# Fitting an antibody to a cation efflux protein domain

The starting design is an antibody Fv that lies across an acidic helix and a neighboring strand of its target, the cation efflux protein cytoplasmic domain-containing protein from Kutzneria sp. CA-103260.

Target sequence: MLEALQASQGLISSEVRGVSVQIEADRVVLHFALWRLTGEVEEDISDMVFELDALRGGHTAVETVIHVGPTDDSWPGRGGRLIYLAKDPAPGW

Starting design: VH: EVQLVQSGAEVKKPGESLKISCKGSGYTFTSRFIGWVRQMPGKGLEWMGVISPRLGSTRYSPSFQGQVTISADKSISTAYLQWSSLKASDTAMYYCARYAKEVVDNSLDLYMDVWGKGTTVTVSS VL: QSVLTQPPSASGTPGQRVTISCSGSSSSLGGKYVYWYQQLPGTAPKLFIYRNNNRPSGVPDRFSGSKSGTSASLAISGLRSEDEADYYCAAPGDSSVTIVFGTGTKVTVL

The two are predicted to dock like this:
């Protein structure tokens, strides 16, 4: 399941803070935490959804939950299985 | 304006190969998925599959898995639908359509927003 | 295999209201957006309704959509002869990248 997500992580734009996966009985919820919602981020999200769907052979329902905010306690995806976490950019550049 | 320009009508015999095309213009081709839809004469719309032109990844309907090949050449903004050996039952209209993508209500929404005019494929002896 | 069921035909006289149903199950329509496509004779389908009840630019406001539970509806108020076409509902399949089309409804203007 996670192999294509790992292979595609190099395609994630700088606006994505984190990605986690929550596995439910008959579906997978893909959680995103973003600094902001942009067209490039929508492309990244749609690519990840596509790759996950392709890896599962299309037999797994894939839902997305998108959060504009940090990956702290306020993130609904915090309880999921973390598959990507961006380092915060250095201050002042 | 956003357009999908499909290749012209095809008349073929059973057993021949065929590759039809769908060229996108008026938008960034790699930013949107392209789907294919079959419509047999007098019948409804059947979703065949979809490609991400950016990644080259595909997803097929179970009814079409192994029956056709969907591909894209992002350098010329073109998606393709291909048969290695046509059957008479492949006689149909074939549409390509672009997916809209939007984040709405904290989720991703994908649907076909722009359609090509279709390519008629006739397979007869 | 998911199926979205529509009546095969519907008809009305000019000026009447015609409705088209799209029926699914909790898995095929429950919690999902519905889309509607018009296909005029000999032409490609065209998006008429997205996300249950929104019209793209250029679609007349006499077309409206609604959804309740596992059923959706397209309504044409003030029916006109140019509305004679096939109409398809659609929804996401087992994944957001997949699409299931309804069985289609031919609308005839009497």
């Amino acid at each position: 399941m996670l192999e294509a997500l790992q292979a595609s992580q190099g395609l994630i734009s700088s606006e994505v803070r984190g990605v986690s996966v929550q596995i439910e009985a008959d579906r997978v919820v893909l959680h995103f935490a973003l600094w902001r919602l942009t067209g490039e981020v929508e492309e990244d999200i749609s690519d990840m959804v596509f790759e996950l769907d392709a890896l599962r052979g299309g037999h797994t329902a894939v839902e997305t939950v998108i959060h504009v905010g940090p990956t702290d306690d306020s993130w609904p995806g915090r309880g999921g299985r973390l598959i990507y976490l961006a380092k915060d950019p250095a201050p002042g550049w | 304006e956003v357009q999908l320009v499909q290749s012209g009508a095809e008349v073929k015999k059973p057993g021949e190969s065929l590759k039809i095309s769908c060229k996108g213009s008026g938008y960034t081709f790699t930013s949107r998925f392209i789907g294919w839809v079959r419509q047999m004469p007098g019948k409804g719309l059947e979703w065949m599959g979809v490609i991400s032109p950016r990644l080259g990844s595909t997803r097929y309907s179970p009814s079409f898995q192994g029956q056709v090949t969907i591909s894209a050449d992002k350098s010329i903004s073109t998606a393709y639908l291909q048969w290695s050996s046509l059957k008479a039952s492949d006689t149909a209209m074939y549409y390509c359509a672009r997916y809209a993508k939007e984040v709405v209500d904290n989720s991703l929404d994908l649907y076909m927003d722009v359609w090509g005019k279709g390519t008629t494929v006739t397979v007869s002896s | 295999q998911s199926v979205l069921t529509q009546p095969p035909s519907a008809s009305g006289t000019p000026g009447q209201r015609v409705t088209i149903s799209c029926s699914g199950s909790s898995s095929s329509l429950g919690g999902k957006y519905v889309y509607w496509y018009q296909q005029l004779p000999g032409t490609a389908p065209k998006l008429f309704i997205y996300r249950n009840n929104n019209r793209p630019s250029g679609v007349p406001d006499r077309f409206s959509g609604s959804k309740s539970g596992t059923s959706a509806s397209l309504a044409i108020s003030g029916l006109r002869s140019e509305d004679e076409a096939d109409y398809y509902c659609a929804a996401p399949g087992d994944s957001s990248v997949t699409i299931v089309f309804g069985t289609g409804t031919k609308v005839t203007v009497l």

Antibody residues are marked HC (heavy chain) or LC (light chain) and numbered sequentially along each chain; unmarked residues are the target's. HC Phe33, HC Val50, HC Ser52, HC Ser57 and LC Val97 gather around Phe50 on the helix, while CDR-H3 makes backbone hydrogen bonds to Thr64 and Ile66 on the strand.

All structures and binding effects here are computed, not measured. Each round is compared with the reference, the best design so far.

## Round 1: HC isoleucine 51 to leucine

HC Ile51, in CDR-H2, only grazes Phe50. What does its isomer do?

Prediction: Binding is essentially unchanged. Leucine stays just as peripheral.

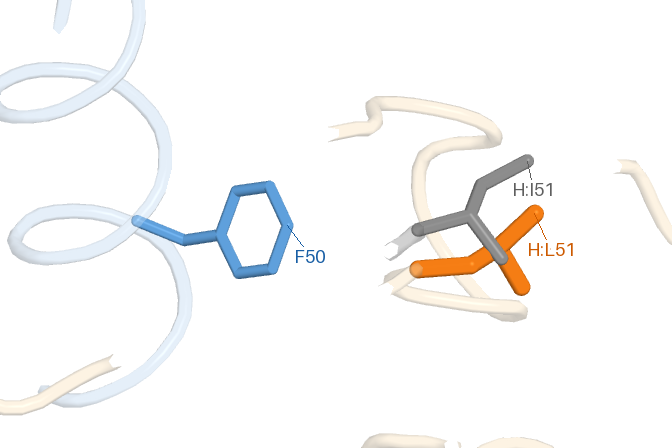
HC isoleucine 51 to leucine near Phe50, with the old side chain gray, the new orange and the target blue. Dashes in these pictures mark polar contacts in a single prediction; some don't hold up in repeat predictions, and the text doesn't count them.

## Round 2: HC glutamate 102 to arginine

HC Glu102, in CDR-H3, brushes Glu42. Does reversing its charge matter?

Prediction: Binding holds level. Arginine forms a salt bridge with Glu42, but water may compete for such a pairing.

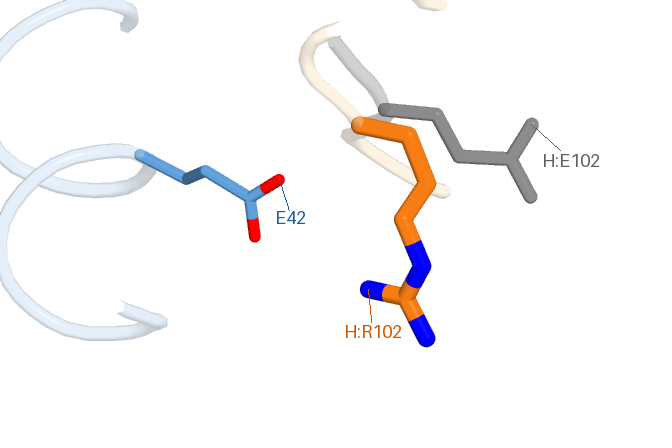
HC glutamate 102 to arginine near Glu42.

## Round 3: LC valine 97 to methionine

LC Val97, in CDR-L3, rests on Phe50 and Asp53. How does a longer side chain fare?

Prediction: Binding is about the same. Methionine keeps both contacts and reaches Val49, probably bending to fit.

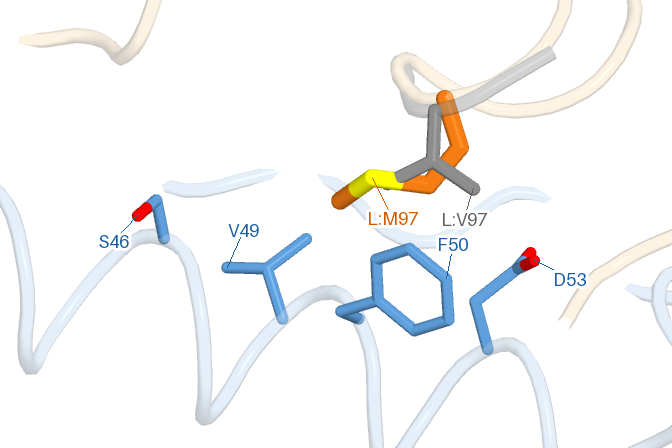
LC valine 97 to methionine near Val49, Phe50 and Asp53.

## Round 4: HC valine 103 to tryptophan and HC asparagine 106 to methionine

In CDR-H3, HC Val103 touches Leu37, Glu42 and Ile66, and HC Asn106 pairs backbones with Ile66. What follows when both become larger and hydrophobic?

Prediction: Binding is weaker. Tryptophan trades Leu37 for Ile45 and Thr64, and methionine leans on Ile66. Elsewhere, HC Arg54 loses Glu43 and HC Leu108 loses Val49. This round cannot assign blame to either change.

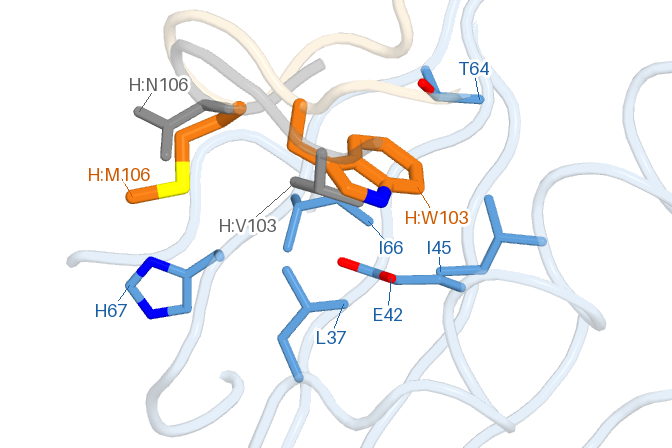
HC valine 103 to tryptophan and HC asparagine 106 to methionine near Leu37, Glu42 and Ile66.

## Round 5: HC phenylalanine 33 to tryptophan and HC serine 52 to alanine

HC Phe33, in CDR-H1, covers Ser46 and Phe50, and HC Ser52, in CDR-H2, also meets Phe50. What do a larger ring and one less hydroxyl bring?

Prediction: Binding is stronger, and this design becomes the reference. Both residues keep their contacts, and tryptophan adds a hydrogen bond to Asp47. That bond or a less polar setting for Phe50 could be responsible.

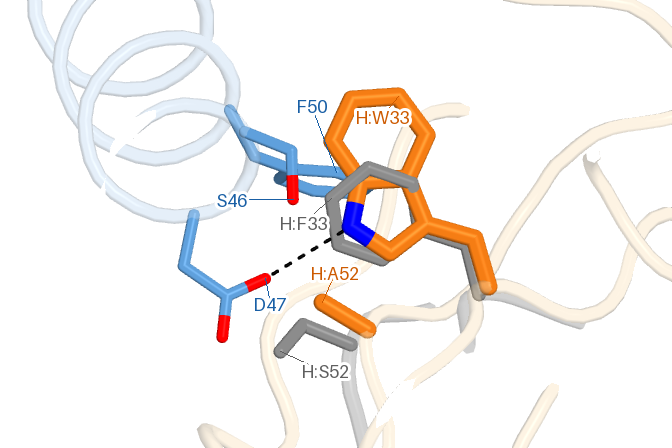
HC phenylalanine 33 to tryptophan and HC serine 52 to alanine near Ser46, Asp47 and Phe50.

## Round 6: HC serine 31 to arginine

HC Ser31, in CDR-H1, now lies against Glu43. What does an opposite charge do?

Prediction: Binding barely moves. A salt bridge to Glu43 forms, perhaps too exposed to count.

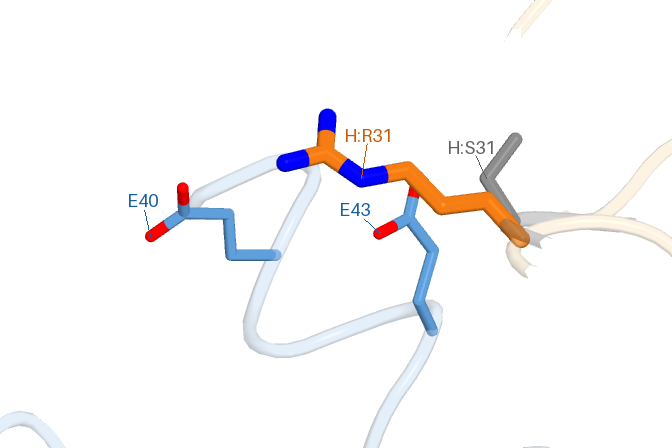
HC serine 31 to arginine near Glu40 and Glu43.

## Round 7: HC isoleucine 51 to leucine

HC Ile51 still skims Phe50. How does leucine fare beside HC Ala52?

Prediction: Binding is again unaltered, and the contact remains marginal.

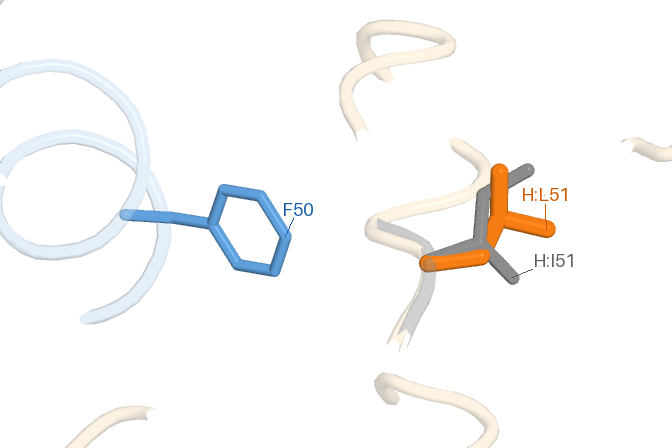
HC isoleucine 51 to leucine near Phe50.

## Round 8: HC arginine 59 to isoleucine

HC Arg59, in CDR-H2, touches Phe50 and forms a salt bridge with Asp53. What happens without its charge?

Prediction: The result is stronger binding and a new reference. Isoleucine nestles against Phe50, Asp53, Ala54 and Gly58, while HC Leu55 reaches Phe50 and HC Pro62 meets His59. Hydrophobic packing at the helix's end seems to outweigh the salt bridge.

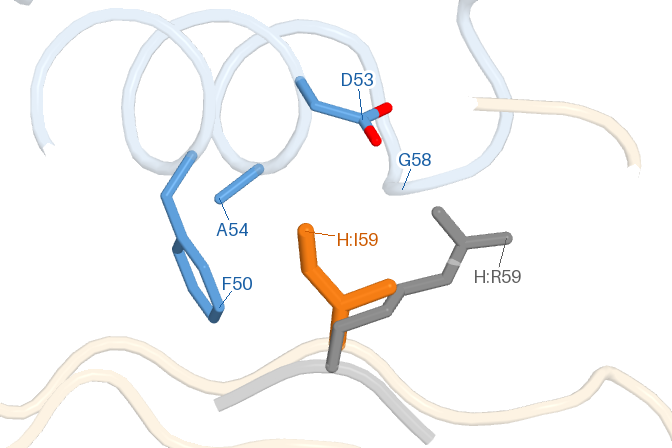
HC arginine 59 to isoleucine near Phe50, Asp53, Ala54 and Gly58.

## Round 9: HC lysine 101 to glycine

HC Lys101, in CDR-H3, hydrogen-bonds to Ser46 and now forms a salt bridge with Asp47. What if its side chain goes?

Prediction: Binding strengthens, so glycine is carried forward. It hardly touches the target, but HC Ser107 gains a hydrogen bond to Thr64's backbone and HC Leu108 reaches Ile45. Extra room or flexibility may let the loop settle.

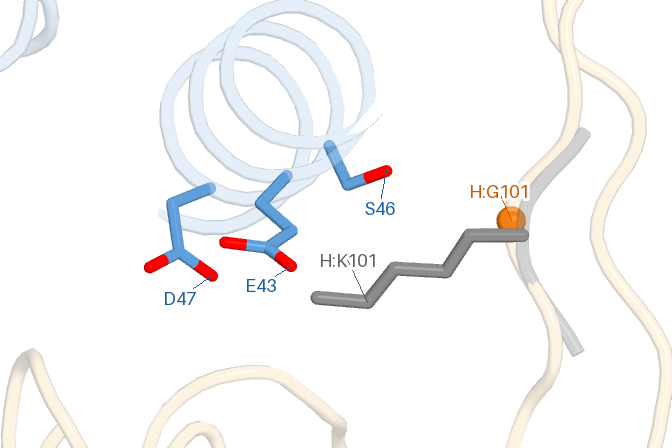
HC lysine 101 to glycine near Glu43, Ser46 and Asp47.

## Round 10: HC threonine 28 to arginine

HC Thr28, in CDR-H1, has no lasting target contact. Does a longer reach matter?

Prediction: Binding stays level, although arginine pairs with Glu43, presumably at the solvent-exposed rim.

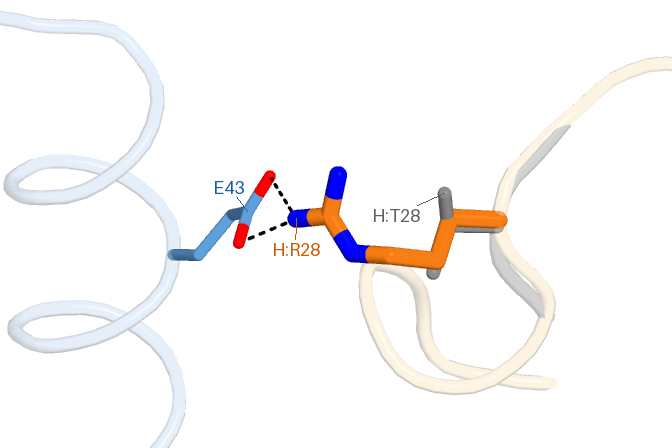
HC threonine 28 to arginine near Glu43.

## Round 11: HC alanine 52 to valine

HC Ala52 sits against Phe50. What does more hydrophobic bulk do?

Prediction: Binding weakens. Valine still touches Phe50, but HC Leu55 no longer does, suggesting that the branched side chain crowds this spot.

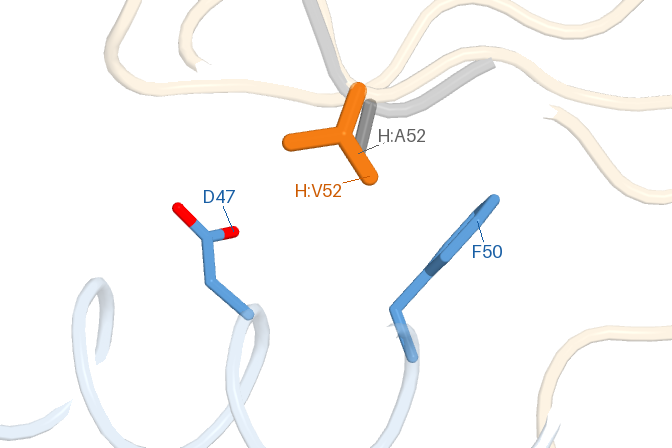
HC alanine 52 to valine near Asp47 and Phe50.

## Round 12: HC tryptophan 33 to threonine

HC Trp33 covers Ser46 and Phe50 and hydrogen-bonds to Asp47. How does a small polar residue compare?

Prediction: Binding is far weaker. Threonine keeps only Phe50, and HC Leu55 slips off Asp47 and Phe50. The large ring probably supports this whole cluster.

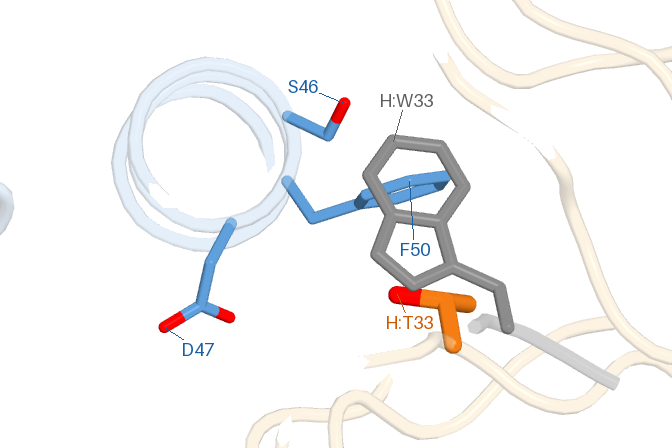
HC tryptophan 33 to threonine near Ser46, Asp47 and Phe50.

## Round 13: HC leucine 108 to proline

HC Leu108, in CDR-H3, contacts Ile45, Ser46, Val49 and Thr64, and its backbone hydrogen-bonds to Thr64. What does proline do here?

Prediction: Weaker binding results. Only Ser46 and Val49 remain in contact, and HC Asn106 shifts its backbone pairing from Ile66 to Thr64. Proline's shorter reach and missing amide hydrogen may both hurt.

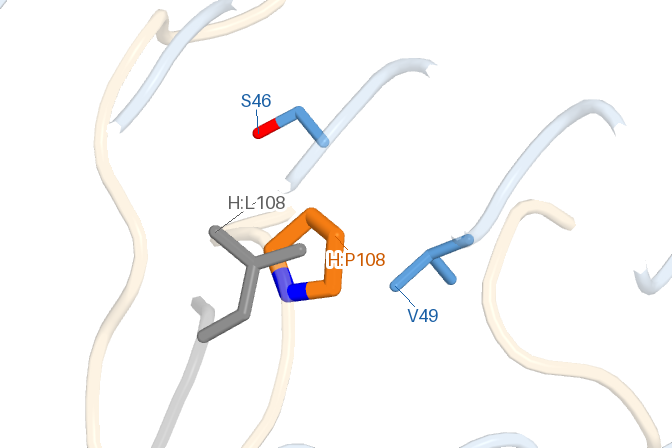
HC leucine 108 to proline near Ser46 and Val49, with the old binder laid onto the new pose.

## Round 14: LC serine 95 to alanine

LC Ser95, in CDR-L3, hydrogen-bonds to Asp53 and touches His59 and Thr60. Does its hydroxyl matter?

Prediction: Binding is much the same. Alanine retains only His59, so the hydrogen bond appears dispensable.

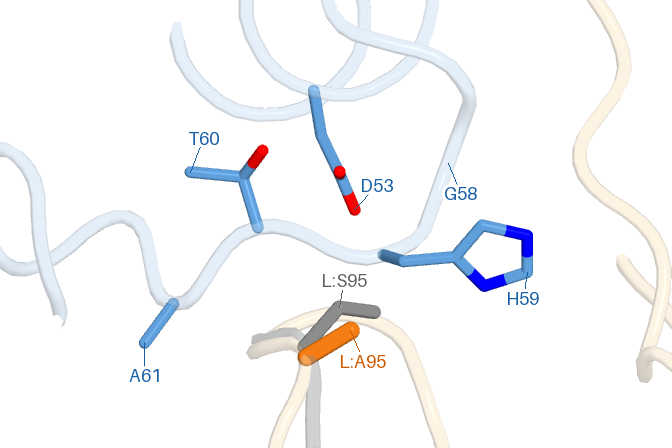
LC serine 95 to alanine near Asp53, His59 and Thr60.

## Round 15: HC serine 31 to glycine

HC Ser31 rests on Glu43. What does removing the side chain do?

Prediction: Binding holds steady as the contact fades. With arginine also neutral, this position seems to contribute little.

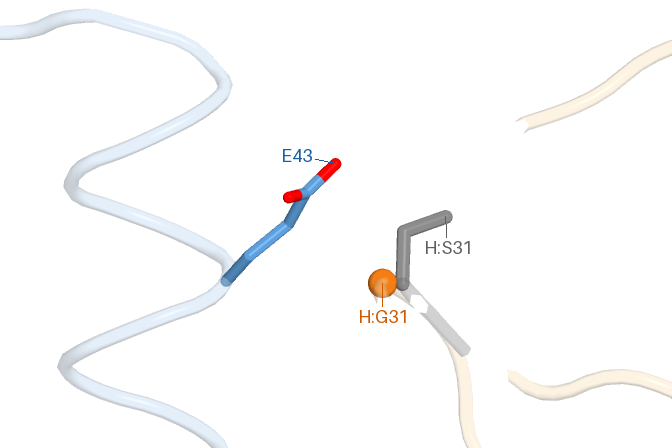
HC serine 31 to glycine near Glu43.

## Round 16: LC valine 97 to tyrosine

LC Val97 lies against Phe50. How does an aromatic partner fare?

Prediction: Binding is much weaker. Tyrosine hydrogen-bonds to Asp53 but leaves Phe50, as does HC Leu55, and CDR-H3 loses the contacts gained in round 9. A rigid ring may not fit where flexible methionine did on an earlier reference.

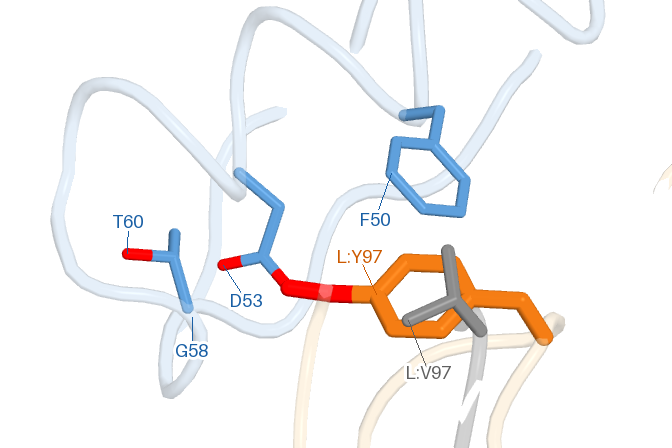
LC valine 97 to tyrosine near Phe50 and Asp53.

## Round 17: HC valine 103 to tryptophan

HC Val103 touches Leu37, Glu42 and Ile66. What does tryptophan do alone?

Prediction: Binding shows no clear shift. Tryptophan trades Leu37 for Ile45 and hydrogen-bonds to Ser46, while HC Asn106 loses its backbone pairing with Ile66. Round 4's loss may therefore reflect methionine or the combination, though the reference has since changed.

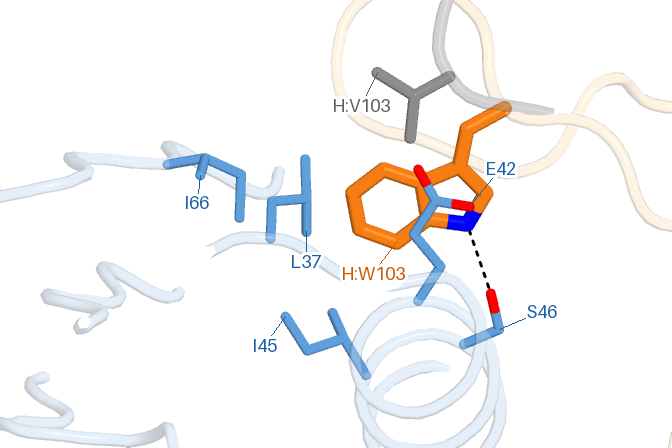
HC valine 103 to tryptophan near Leu37, Glu42, Ile45, Ser46 and Ile66, with the old binder laid onto the new pose.

## Round 18: LC valine 97 to phenylalanine

LC Val97 still meets Phe50. What does a ring without a hydroxyl do?

Prediction: Far weaker binding follows. Phenylalanine touches Val49, Phe50 and Asp53, but HC Leu55 loses Phe50 and HC Val103 loses Leu37. Rigid bulk, rather than tyrosine's hydroxyl, is the likely problem.

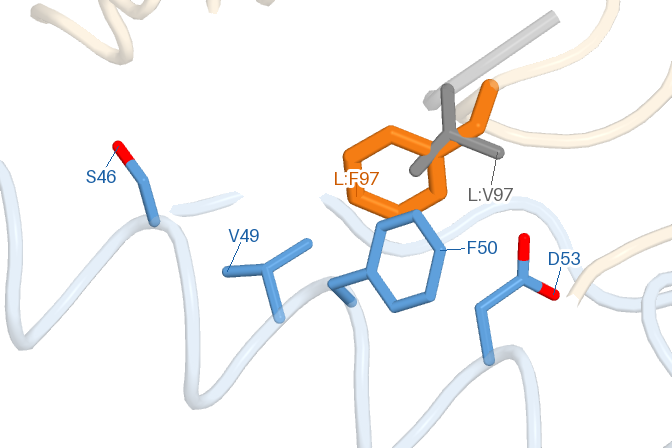
LC valine 97 to phenylalanine near Val49, Phe50 and Asp53.

## The best design

The round 9 design is best overall, carrying HC Trp33, HC Ala52, HC Ile59 and HC Gly101. Its predicted binding is far stronger than the starting design's, and its interface is modelled with confidence.

Final design: VH: EVQLVQSGAEVKKPGESLKISCKGSGYTFTSRWIGWVRQMPGKGLEWMGVIAPRLGSTIYSPSFQGQVTISADKSISTAYLQWSSLKASDTAMYYCARYAGEVVDNSLDLYMDVWGKGTTVTVSS VL: QSVLTQPPSASGTPGQRVTISCSGSSSSLGGKYVYWYQQLPGTAPKLFIYRNNNRPSGVPDRFSGSKSGTSASLAISGLRSEDEADYYCAAPGDSSVTIVFGTGTKVTVL

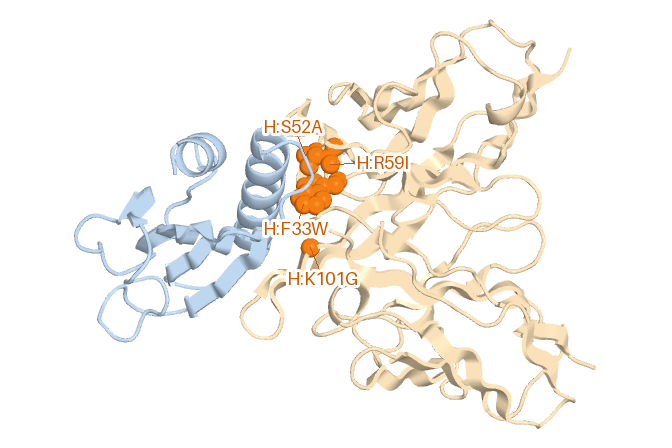
The final complex, with the target pale blue, the binder pale orange and side chains that differ from the start as orange spheres.

## What this target wants

The predictions favor a close, mostly hydrophobic fit around Phe50: a large ring at HC 33, ideally tryptophan reaching Asp47, a small residue at HC 52, isoleucine at HC 59 and a compact or flexible side chain at LC 97. In CDR-H3, they favor glycine at HC 101 and leucine at HC 108, with the loop's backbone bonded to the target's strand.

They argue against shrinking HC 33 to threonine, branching at HC 52, proline at HC 108 and aromatic rings at LC 97. Although the helix is acidic, added salt bridges to Glu42 or Glu43 bring no predicted gain, and shape appears to matter more than charge.